The target was a bacterial F420-dependent NADP reductase. Its site spanned several loops and neighbouring helices, with a proline-rich loop and a mixture of charged, polar and nonpolar side chains.

Target sequence: MSEKLPVIAILGGTGDLGTGLARRWAQAGYEVIIGSRTQDKAEAAAADLKKVMDARGVAAVTVRAMDNLAAAQAADIVAMTVPFSHQTSTLESVRSALQGKILIDVTVPLVPPKVARVQLPPEGSAGQIAQALLGENVRVVSAFQNVAAHHLQEGQGLECDVLVCGDSKEARAEVIKLVEAGGMRGFHAGGIANAAAVEAMTSVLIFINKQYSCHAGIRVTGLESH

Starting design, a 94-residue minibinder: GSEAKREVARELVRLAIEAADEDSDEEAVMERFREVVRDNPEIVESIRDKVLDMLDGGESEPESIDELAEQVNRALIYALYYQNGSDGEELNLD

Here is the predicted structure of the unmutated complex.
């Protein structure tokens, strides 16, 4: 039996967050499929990714470009980096392709204009909305809400930690491998309902960044080597 | 031309950031935001479309100037704070 890395699709993956994740996973040796609403945008993003990997001297990069449904169909794990306002429509369009798979939901339910204020949806969190919409045969995992997209695009390790929420411990462990492949530490942070805390933290970090003119992240402290 | 579009975009971004400020008078800032949209509807539609394209997203056709303003404010805020993570102070619309 061969051990091979899963194929990762990134839906709506042409923005800074999606391309940042794509760069890090491609550099770590994953096959990445960039999904978009339009083929031309996906192709342009994939071409740019190949150029960046060439400049970094990364050999044997496999990146493909597809529309979102085809990307979800072809992948083993699917990440969605569209804004929260497009969460439901995007998930509905690919729901059949997600059955039996892990979905990484990165969305944060920001409520403009006061985005530095925590304003969670009545369902509890964007992660819970996704899980309810997709049903039990899709393992929804919430992650990456607190990571600066521009820092993902660079090749260096990041100081911020990623809290990983989802009802499947196995699925959380798979996503933590992707967090670590991205150069960050990942931590099991409980079931999908705990995504509420992680999503809320983004608004708190927005406030902190303005208040202190910084680029704050979070760190789990109190860990020993034992 | 493009000079006017850049000036409108900078003002909309400034107002969106100000409206997001916890200490700002949201109603007053958003009223100013709507005035800029009302005074520049074609330019603002172009700005909205560019920002939505950056987000790989879309919006339905607006039925009013107020709806256009809400759509473009939402798009700018997501581009500033979601695509850039918590570091949403600058956005390049050119």
């Amino acid at each position: 039996m061969s051990e091979k890395l899963p194929v990762i699709a990134i839906l709506g993956g042409t923005g800074d967050l999606g391309t940042g994740l794509a760069r890090r996973w491609a550099q770590a040796g994953y096959e990445v499929i960039i999904g978009s609403r339009t083929q031309d945008k996906a192709e342009a993003a994939a071409a740019d990714l190949k150029k960046v990997m060439d400049a970094r001297g990364v050999a044997a990069v496999t990146v493909r470009a597809m529309d979102n449904l085809a990307a979800a169909q072809a992948a083993d794990i699917v990440a969605m980096t569209v804004p929260f306002s497009h969460q439901t429509s995007t998930l509905e369009s690919v729901r059949s392709a997600l059955q039996g798979k892990i979905l990484i939901d990165v969305t944060v339910p920001l409520v403009p204009p006061k985005v530095a204020r925590v304003q969670l949806p009545p369902e509890g969190s964007a992660g819970q909305i996704a899980q309810a919409l997709l049903g039990e045969n899709v393992r929804v995992v919430s992650a990456f809400q607190n990571v600066a997209a521009h820092h993902l695009q660079e090749g260096q390790g990041l100081e911020c930690d990623v809290l990983v929420c989802g009802d499947s411990k196995e699925a959380r462990a798979e996503v933590i491998k992707l967090v670590e492949a991205g150069g960050m530490r990942g931590f099991h942070a409980g079931g999908i309902a705990n995504a509420a805390a992680v999503e809320a933290m983004t608004s708190v970090l927005i406030f902190i960044n303005k208040q202190y003119s910084c680029h704050a992240g979070i760190r789990v402290t109190g860990l020993e080597s034992h | 031309g493009s000079e006017a579009k850049r000036e409108v975009a900078r003002e909309l971004v400034r107002l969106a950031i100000e409206a997001a400020d916890e200490d700002s008078d949201e109603e007053a800032v958003m009223e100013r935001f709507r005035e800029v949209v009302r005074d520049n509807p074609e330019i603002v539609e172009s700005i909205r479309d560019k920002v939505l394209d950056m987000l790989d997203g879309g919006e339905s056709e607006p039925e009013s100037i107020d709806e256009l303003a809400e759509q473009v404010n939402r798009a700018l805020i997501y581009a500033l704070y979601y695509q850039n993570g918590s570091d949403g102070e600058e956005l390049n619309l050119d």

All structures and binding effects were predicted by computation, and none was measured in an experiment. Each variant was built on the best design so far, called the current lead. Residues belong to the binder unless marked as the target's.

## Variant 1: D53K+D87L

D53K+D87L yielded a binder predicted to grip the target less firmly than the starting design did. D53, in helix 3, had formed a salt bridge and a backbone hydrogen bond with target K41, whereas K53 only grazed it. Loop residue D87 had hydrogen-bonded to target H215, and L87 lay against target K210 instead. Contacts of L55 with target P83 and of Y82 with target T107 also disappeared.

Placing lysine beside lysine probably turned attraction into repulsion, but the lost hydrogen bond at position 87 could also have contributed. Neither substitution was kept.

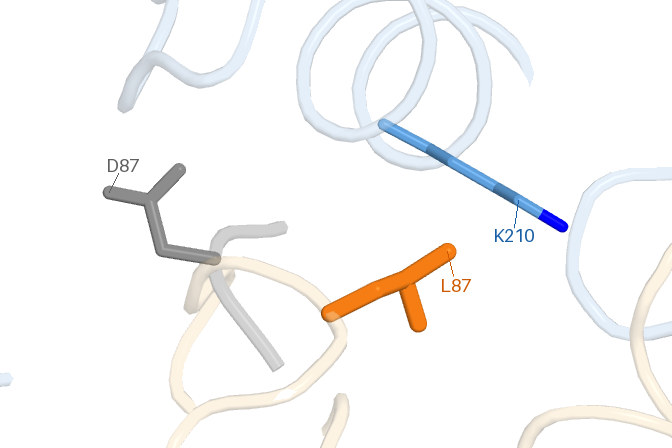
D87L near target K210, with the old binder laid onto the new pose, the old side chain in gray, the new one in orange and the target residue in blue. Here and below, any dashes link polar atoms that lie close in one sampled model; only those that persist from model to model count as bonds in the text.

## Variant 2: R74L+I77E

R74L+I77E, applied to the starting design, gave a far looser predicted binder. In helix 4, R74 had only brushed target S85 and P112, while I77 had rested against target P112 and V115. The variant could not be placed reliably on the target, so its new contacts were unknown.

A carboxylate facing proline and valine would lose water without gaining a partner, which made I77E a plausible cause, although it was not tested alone. The pair was dropped.

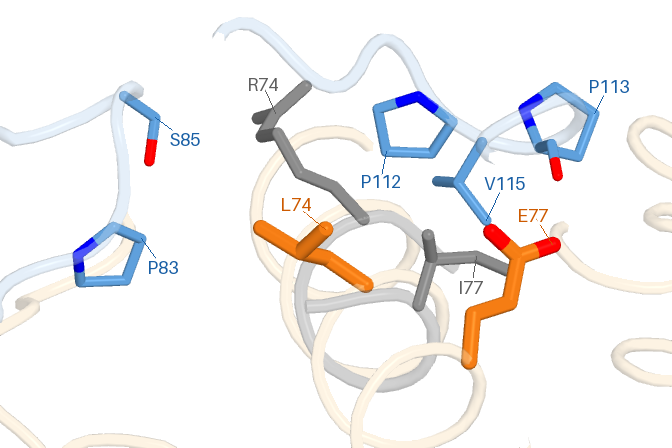
R74L and I77E with target P83, S85, P112, P113 and V115.

## Variant 3: A20G

A20G was tried, and modelled binding held about steady. A20, in helix 1, had made only glancing contact with target P113, K114 and V115, and G20 still skimmed the first two. The salt bridge from E22 to target R117 and the backbone hydrogen bond from S24 to target K114 were lost without evident cost. The alanine methyl group seemed to contribute little, and the starting design remained the current lead.

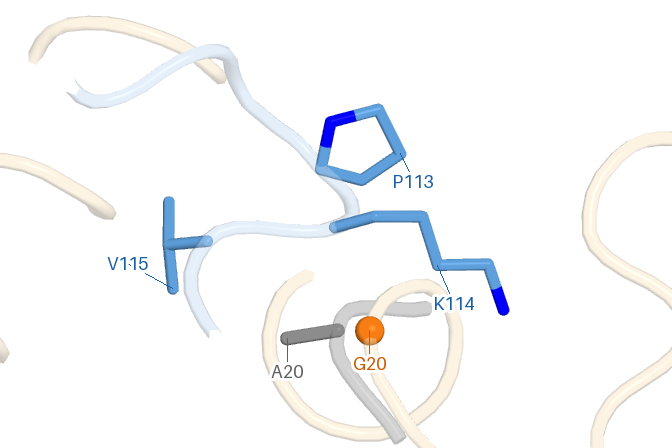
A20G beside target P113, K114 and V115.

## Variant 4: A19T

With A19T, predicted affinity improved over the current lead. Like alanine, threonine at this helix 1 position sat against target P113 and made a backbone hydrogen bond to target K114. The differences lay elsewhere: E22 gained packing with target R117, I77 with target P113, and Y78 with target P112. Backbone hydrogen bonds from S24 to target K114 and from G58 to target H86 were lost, as was the contact of D56 with target G12.

The larger, branched side chain may have seated the binder more snugly around the proline-rich loop, though its own contacts did not explain the gain. A19T was carried forward.

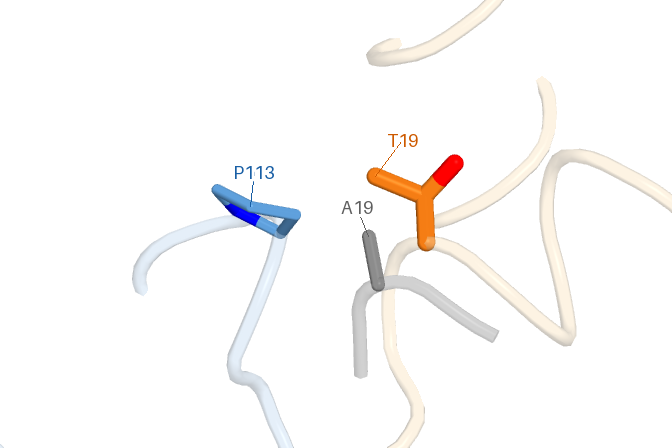
A19T beside target P113.

## Variant 5: G58S

When G58S went in, the current lead was roughly matched in predicted binding. This loop glycine had lightly touched target R37 and H86, and serine kept only the faint contact with the histidine. E22 also stopped packing against target R117. The added hydroxyl found no hydrogen-bond partner on the target, which may be why it brought no benefit. It was not kept.

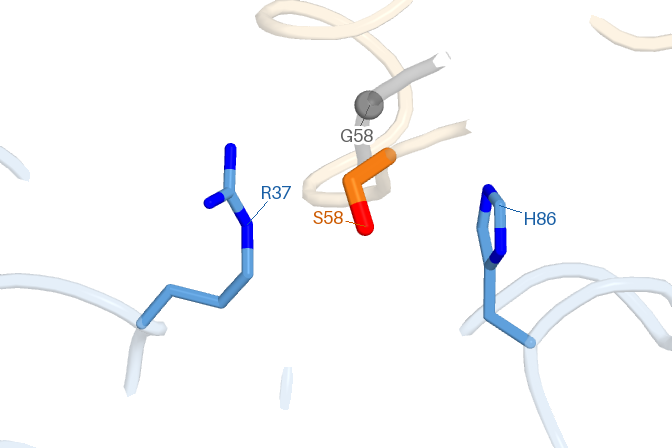
G58S near target R37 and H86.

## Variant 6: K5F+Y78L

The main finding for K5F+Y78L was that it left the predicted strength of the interaction about the same. Position 5, in helix 1, had no lasting target contact with either side chain. Y78, in helix 4, had lain against target P83, S85 and P112 and hydrogen-bonded to the backbone of target L110. L78 made nonpolar contacts with target L110 and P112, while D56 regained its contact with target G12 and G58 its bond to target H86.

Leucine packing and these recovered contacts may have offset the missing tyrosine hydrogen bond. The current lead was unchanged.

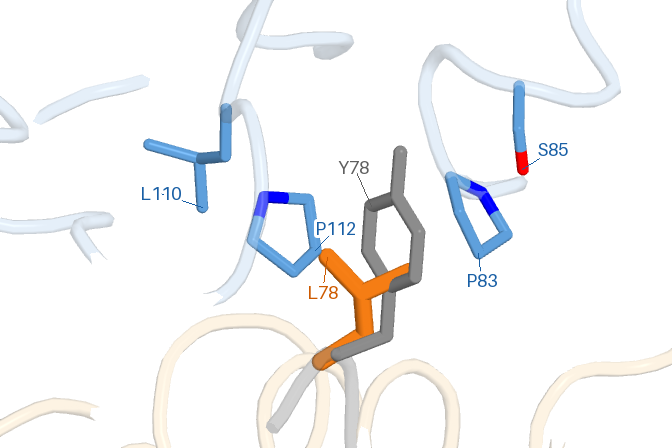
Y78L among target P83, S85, L110 and P112.

## Variant 7: E22Y+N84L

E22Y+N84L produced a binder expected to hold the target more firmly than the current lead. Both positions lay in loops. Y22 gave up the glutamate's salt bridge to target R117 but still lay against target R117 and F207, adding contact with target A116 and a backbone hydrogen bond to the arginine.

N84 had hydrogen-bonded to the backbone of target V147. L84 instead nestled among target N146, V147, A148, T202 and L205, with a backbone hydrogen bond to target N209. Elsewhere, S24 recovered its backbone bond to target K114, Y82 bonded to the backbone of target T81, and Q83 traded a bond to target D16 for contact with target A149.

Leucine appeared to fill a largely nonpolar pocket, and tyrosine offered a broad face to arginine and phenylalanine. Their contributions could not be separated, and both were carried forward.

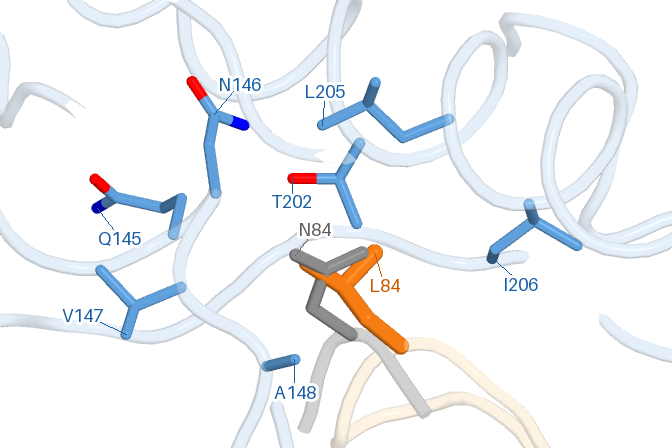
N84L with target Q145, N146, V147, A148, T202, L205 and I206.

## Variant 8: D56S+Y78H

Applied to the new current lead, D56S+Y78H gave a looser binder in the prediction. Loop residue D56 had hydrogen-bonded to target S36 and R37 and formed a salt bridge with target K41. S56 bonded only to target T14, and neighbouring G57 lost its backbone bond to target R37. H78 stayed against target P112 but lacked the tyrosine's contact with target S85 and bond to target L110. Q83 gained contact with target L17.

Since leucine had been tolerated at position 78, the dismantled aspartate network seemed the likelier cause, though the more polar histidine could have carried its own cost. The pair was set aside.

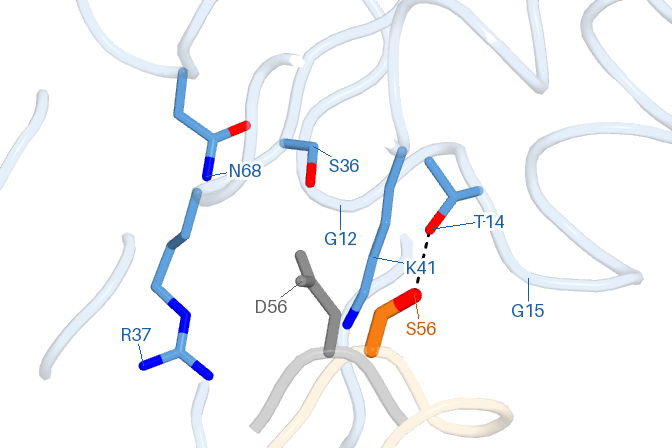
D56S with target G12, T14, G15, S36, R37, K41 and N68.

## Variant 9: I17M+E26G

I17M+E26G was tried, and computed binding stayed about level. In helix 1, isoleucine and methionine alike only skirted target K210. In helix 2, E26 had leaned on target P113 and K114, whereas G26 scarcely reached the lysine. Q83 gained hydrogen bonds to the backbone of target D16 and L17, and Y82 lost its bond to target T81. The packing at position 26 was apparently dispensable or compensated, and neither substitution was retained.

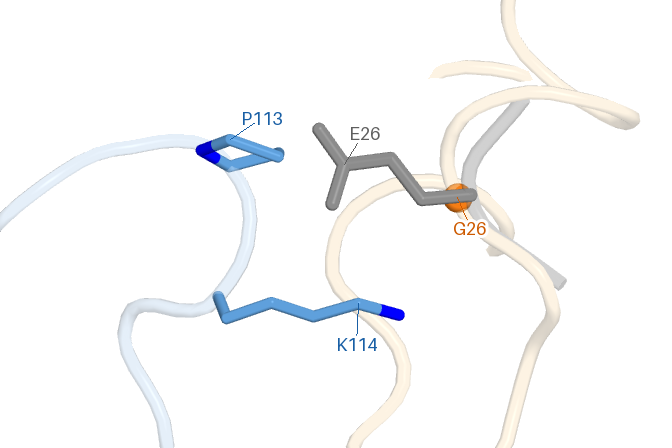
E26G near target P113 and K114.

## Variant 10: A20F+L84Y

With A20F+L84Y, predicted affinity fell far below that of the current lead. Where A20 had hardly met the target, F20 pressed against target V115, I206 and K210. Y84 had no persistent contact, forfeiting the leucine's pocket and its bond to target N209. T19 and D21 lost their backbone bonds to target K114, while Y22 gained one and left target A116. Y81 picked up contacts with target L110 and Q145.

Tyrosine was probably too large for the pocket, and phenylalanine may have shifted helix 1 along the target loop. Either could have done the damage, and both were discarded.

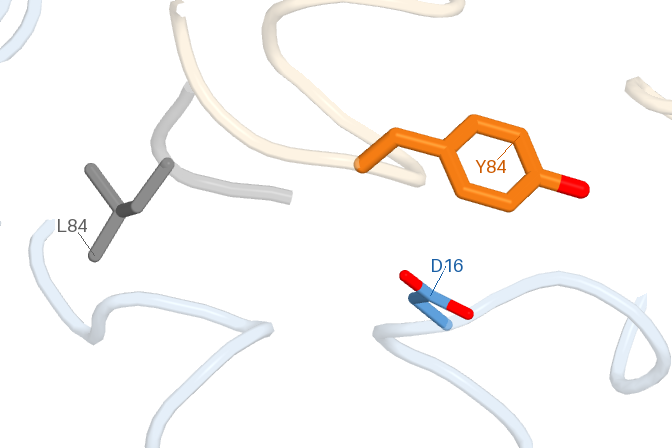
L84Y with target D16, the old binder laid onto the new pose.

## Variant 11: Y22S+D56E

Once Y22S+D56E was made, the current lead remained the better predicted binder. S22 only grazed target K114 and F207, losing the tyrosine's packing and its backbone bond to target R117. S24 also lost its backbone bond to target K114. E56 preserved bonds to target S36 and R37 and the salt bridge with target K41, and additionally reached target G12 and T14.

With the acidic network largely intact, removal of the aromatic ring was the more plausible explanation, though a penalty for the longer glutamate was not excluded. Neither was kept.

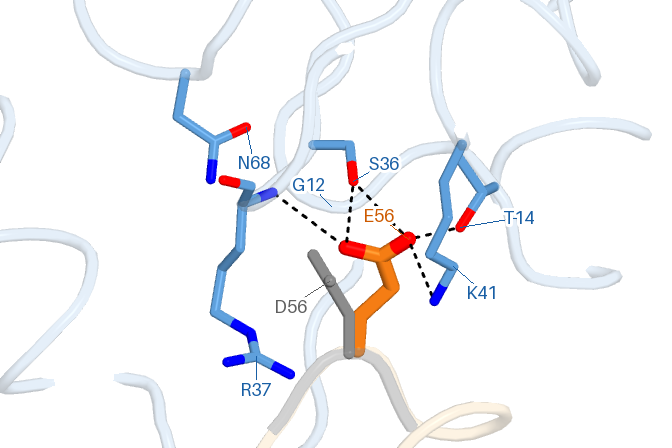
D56E with target G12, T14, S36, R37, K41 and N68.

## Variant 12: Y81G

The point to note about Y81G was that it weakened the modelled interaction. Y81, in helix 4, had bridged target V115 and I206, and glycine made no stable contact. Nearby, Y82 lost its bond to target T81 and Q83 its contact with target D16. This single substitution suggested that covering the two aliphatic side chains mattered, although glycine may also have loosened the helix. Y81 stayed.

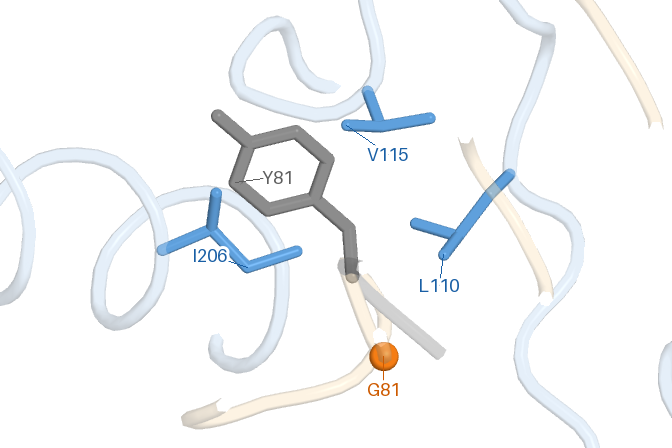
Y81G near target L110, V115 and I206.

## Variant 13: Y22Q+E26L

Y22Q+E26L yielded a binder predicted to grip the target far less firmly than the current lead. Q22 touched target A116 and F207 and hydrogen-bonded to the alanine's backbone, but no longer engaged target R117. L26 lay against target P113 and K114 as glutamate had, and S24 again lost its backbone bond to target K114.

As in variant 11, weaker predicted binding accompanied the removal of Y22. The contacts did not explain why this drop was so large, and leucine at position 26 may have shared responsibility. The pair was dropped.

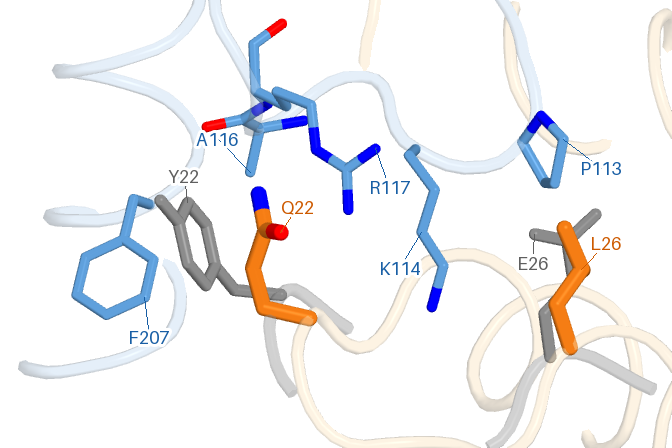
Y22Q and E26L with target P113, K114, A116, R117 and F207.

## Variant 14: R74A

R74A, applied to the current lead, gave a binder predicted to be about equivalent. Alanine preserved the contact that this helix 4 arginine had made with target P112, and Q83 gained bonds to the backbone of target D16 and L17. The long, charged side chain appeared unnecessary, which pointed further toward I77E in variant 2 without clearing leucine at position 74. R74A was not adopted.

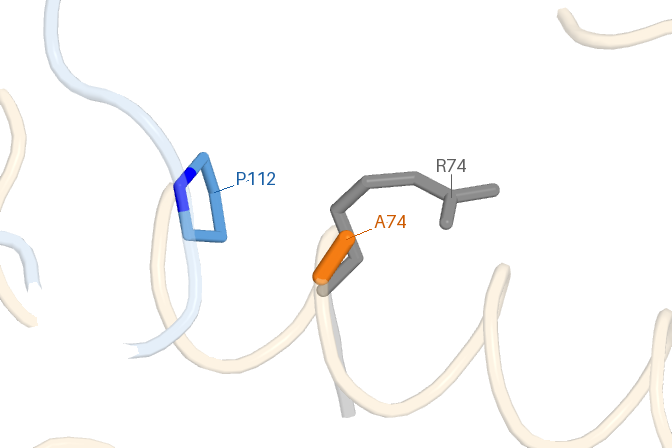
R74A beside target P112.

## Variant 15: E26Q

E26Q was tried, and predicted binding was essentially unchanged. Glutamine kept the helix 2 contacts with target P113 and K114, while Y82 lost its bond to target T81. Together with variant 9, this suggested that position 26 needed no negative charge despite the nearby target lysine. The current lead stood.

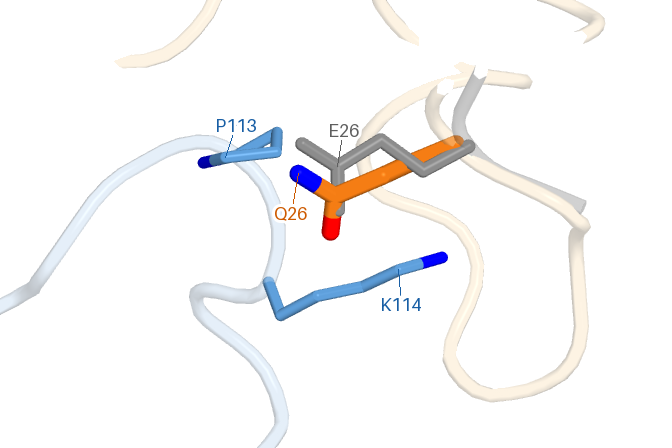
E26Q beside target P113 and K114.

## The final design

The best design was variant 7, carrying A19T+E22Y+N84L. It was predicted to bind far better than the starting design, and its interface was modelled with confidence.

Final sequence: GSEAKREVARELVRLAIETADYDSDEEAVMERFREVVRDNPEIVESIRDKVLDMLDGGESEPESIDELAEQVNRALIYALYYQLGSDGEELNLD

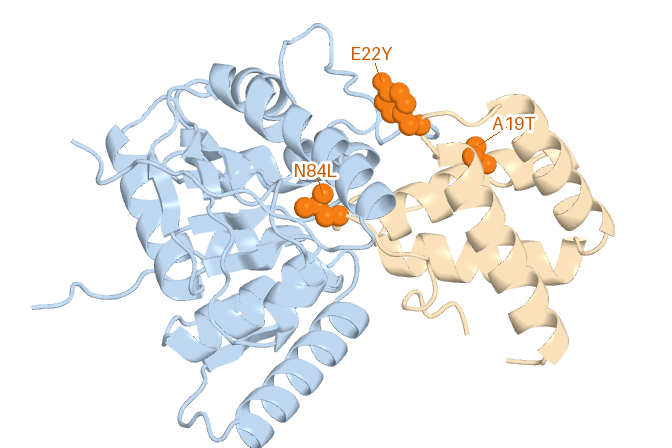
The whole final complex, with the target in pale blue, the binder in pale orange and the side chains from A19T, E22Y and N84L as orange spheres.

## What the target wanted

The predictions favored close packing around the target's proline-rich loop, supported by backbone hydrogen bonds to target K114. Threonine was preferred to alanine at position 19, the only gain traced to a single substitution. Paired substitutions pointed to an aromatic residue at 22 against target R117 and F207, and a leucine-sized aliphatic residue at 84 between target V147 and L205. In helix 4, the favored pattern was a nonpolar residue at 77 and a large side chain such as tyrosine at 81. Acidic residues at 53 and 56 appeared to suit the patch around target S36, R37 and K41.

Positions 5, 17, 26, 58, 74 and 78 each tolerated at least one replacement without a predicted gain. The predictions argued against stripping the side chain from 81. Less certainly, because these changes came in pairs, they also disfavored a charge at 77, lysine at 53, serine at 56, serine or glutamine at 22, and bulky rings at 20 and 84.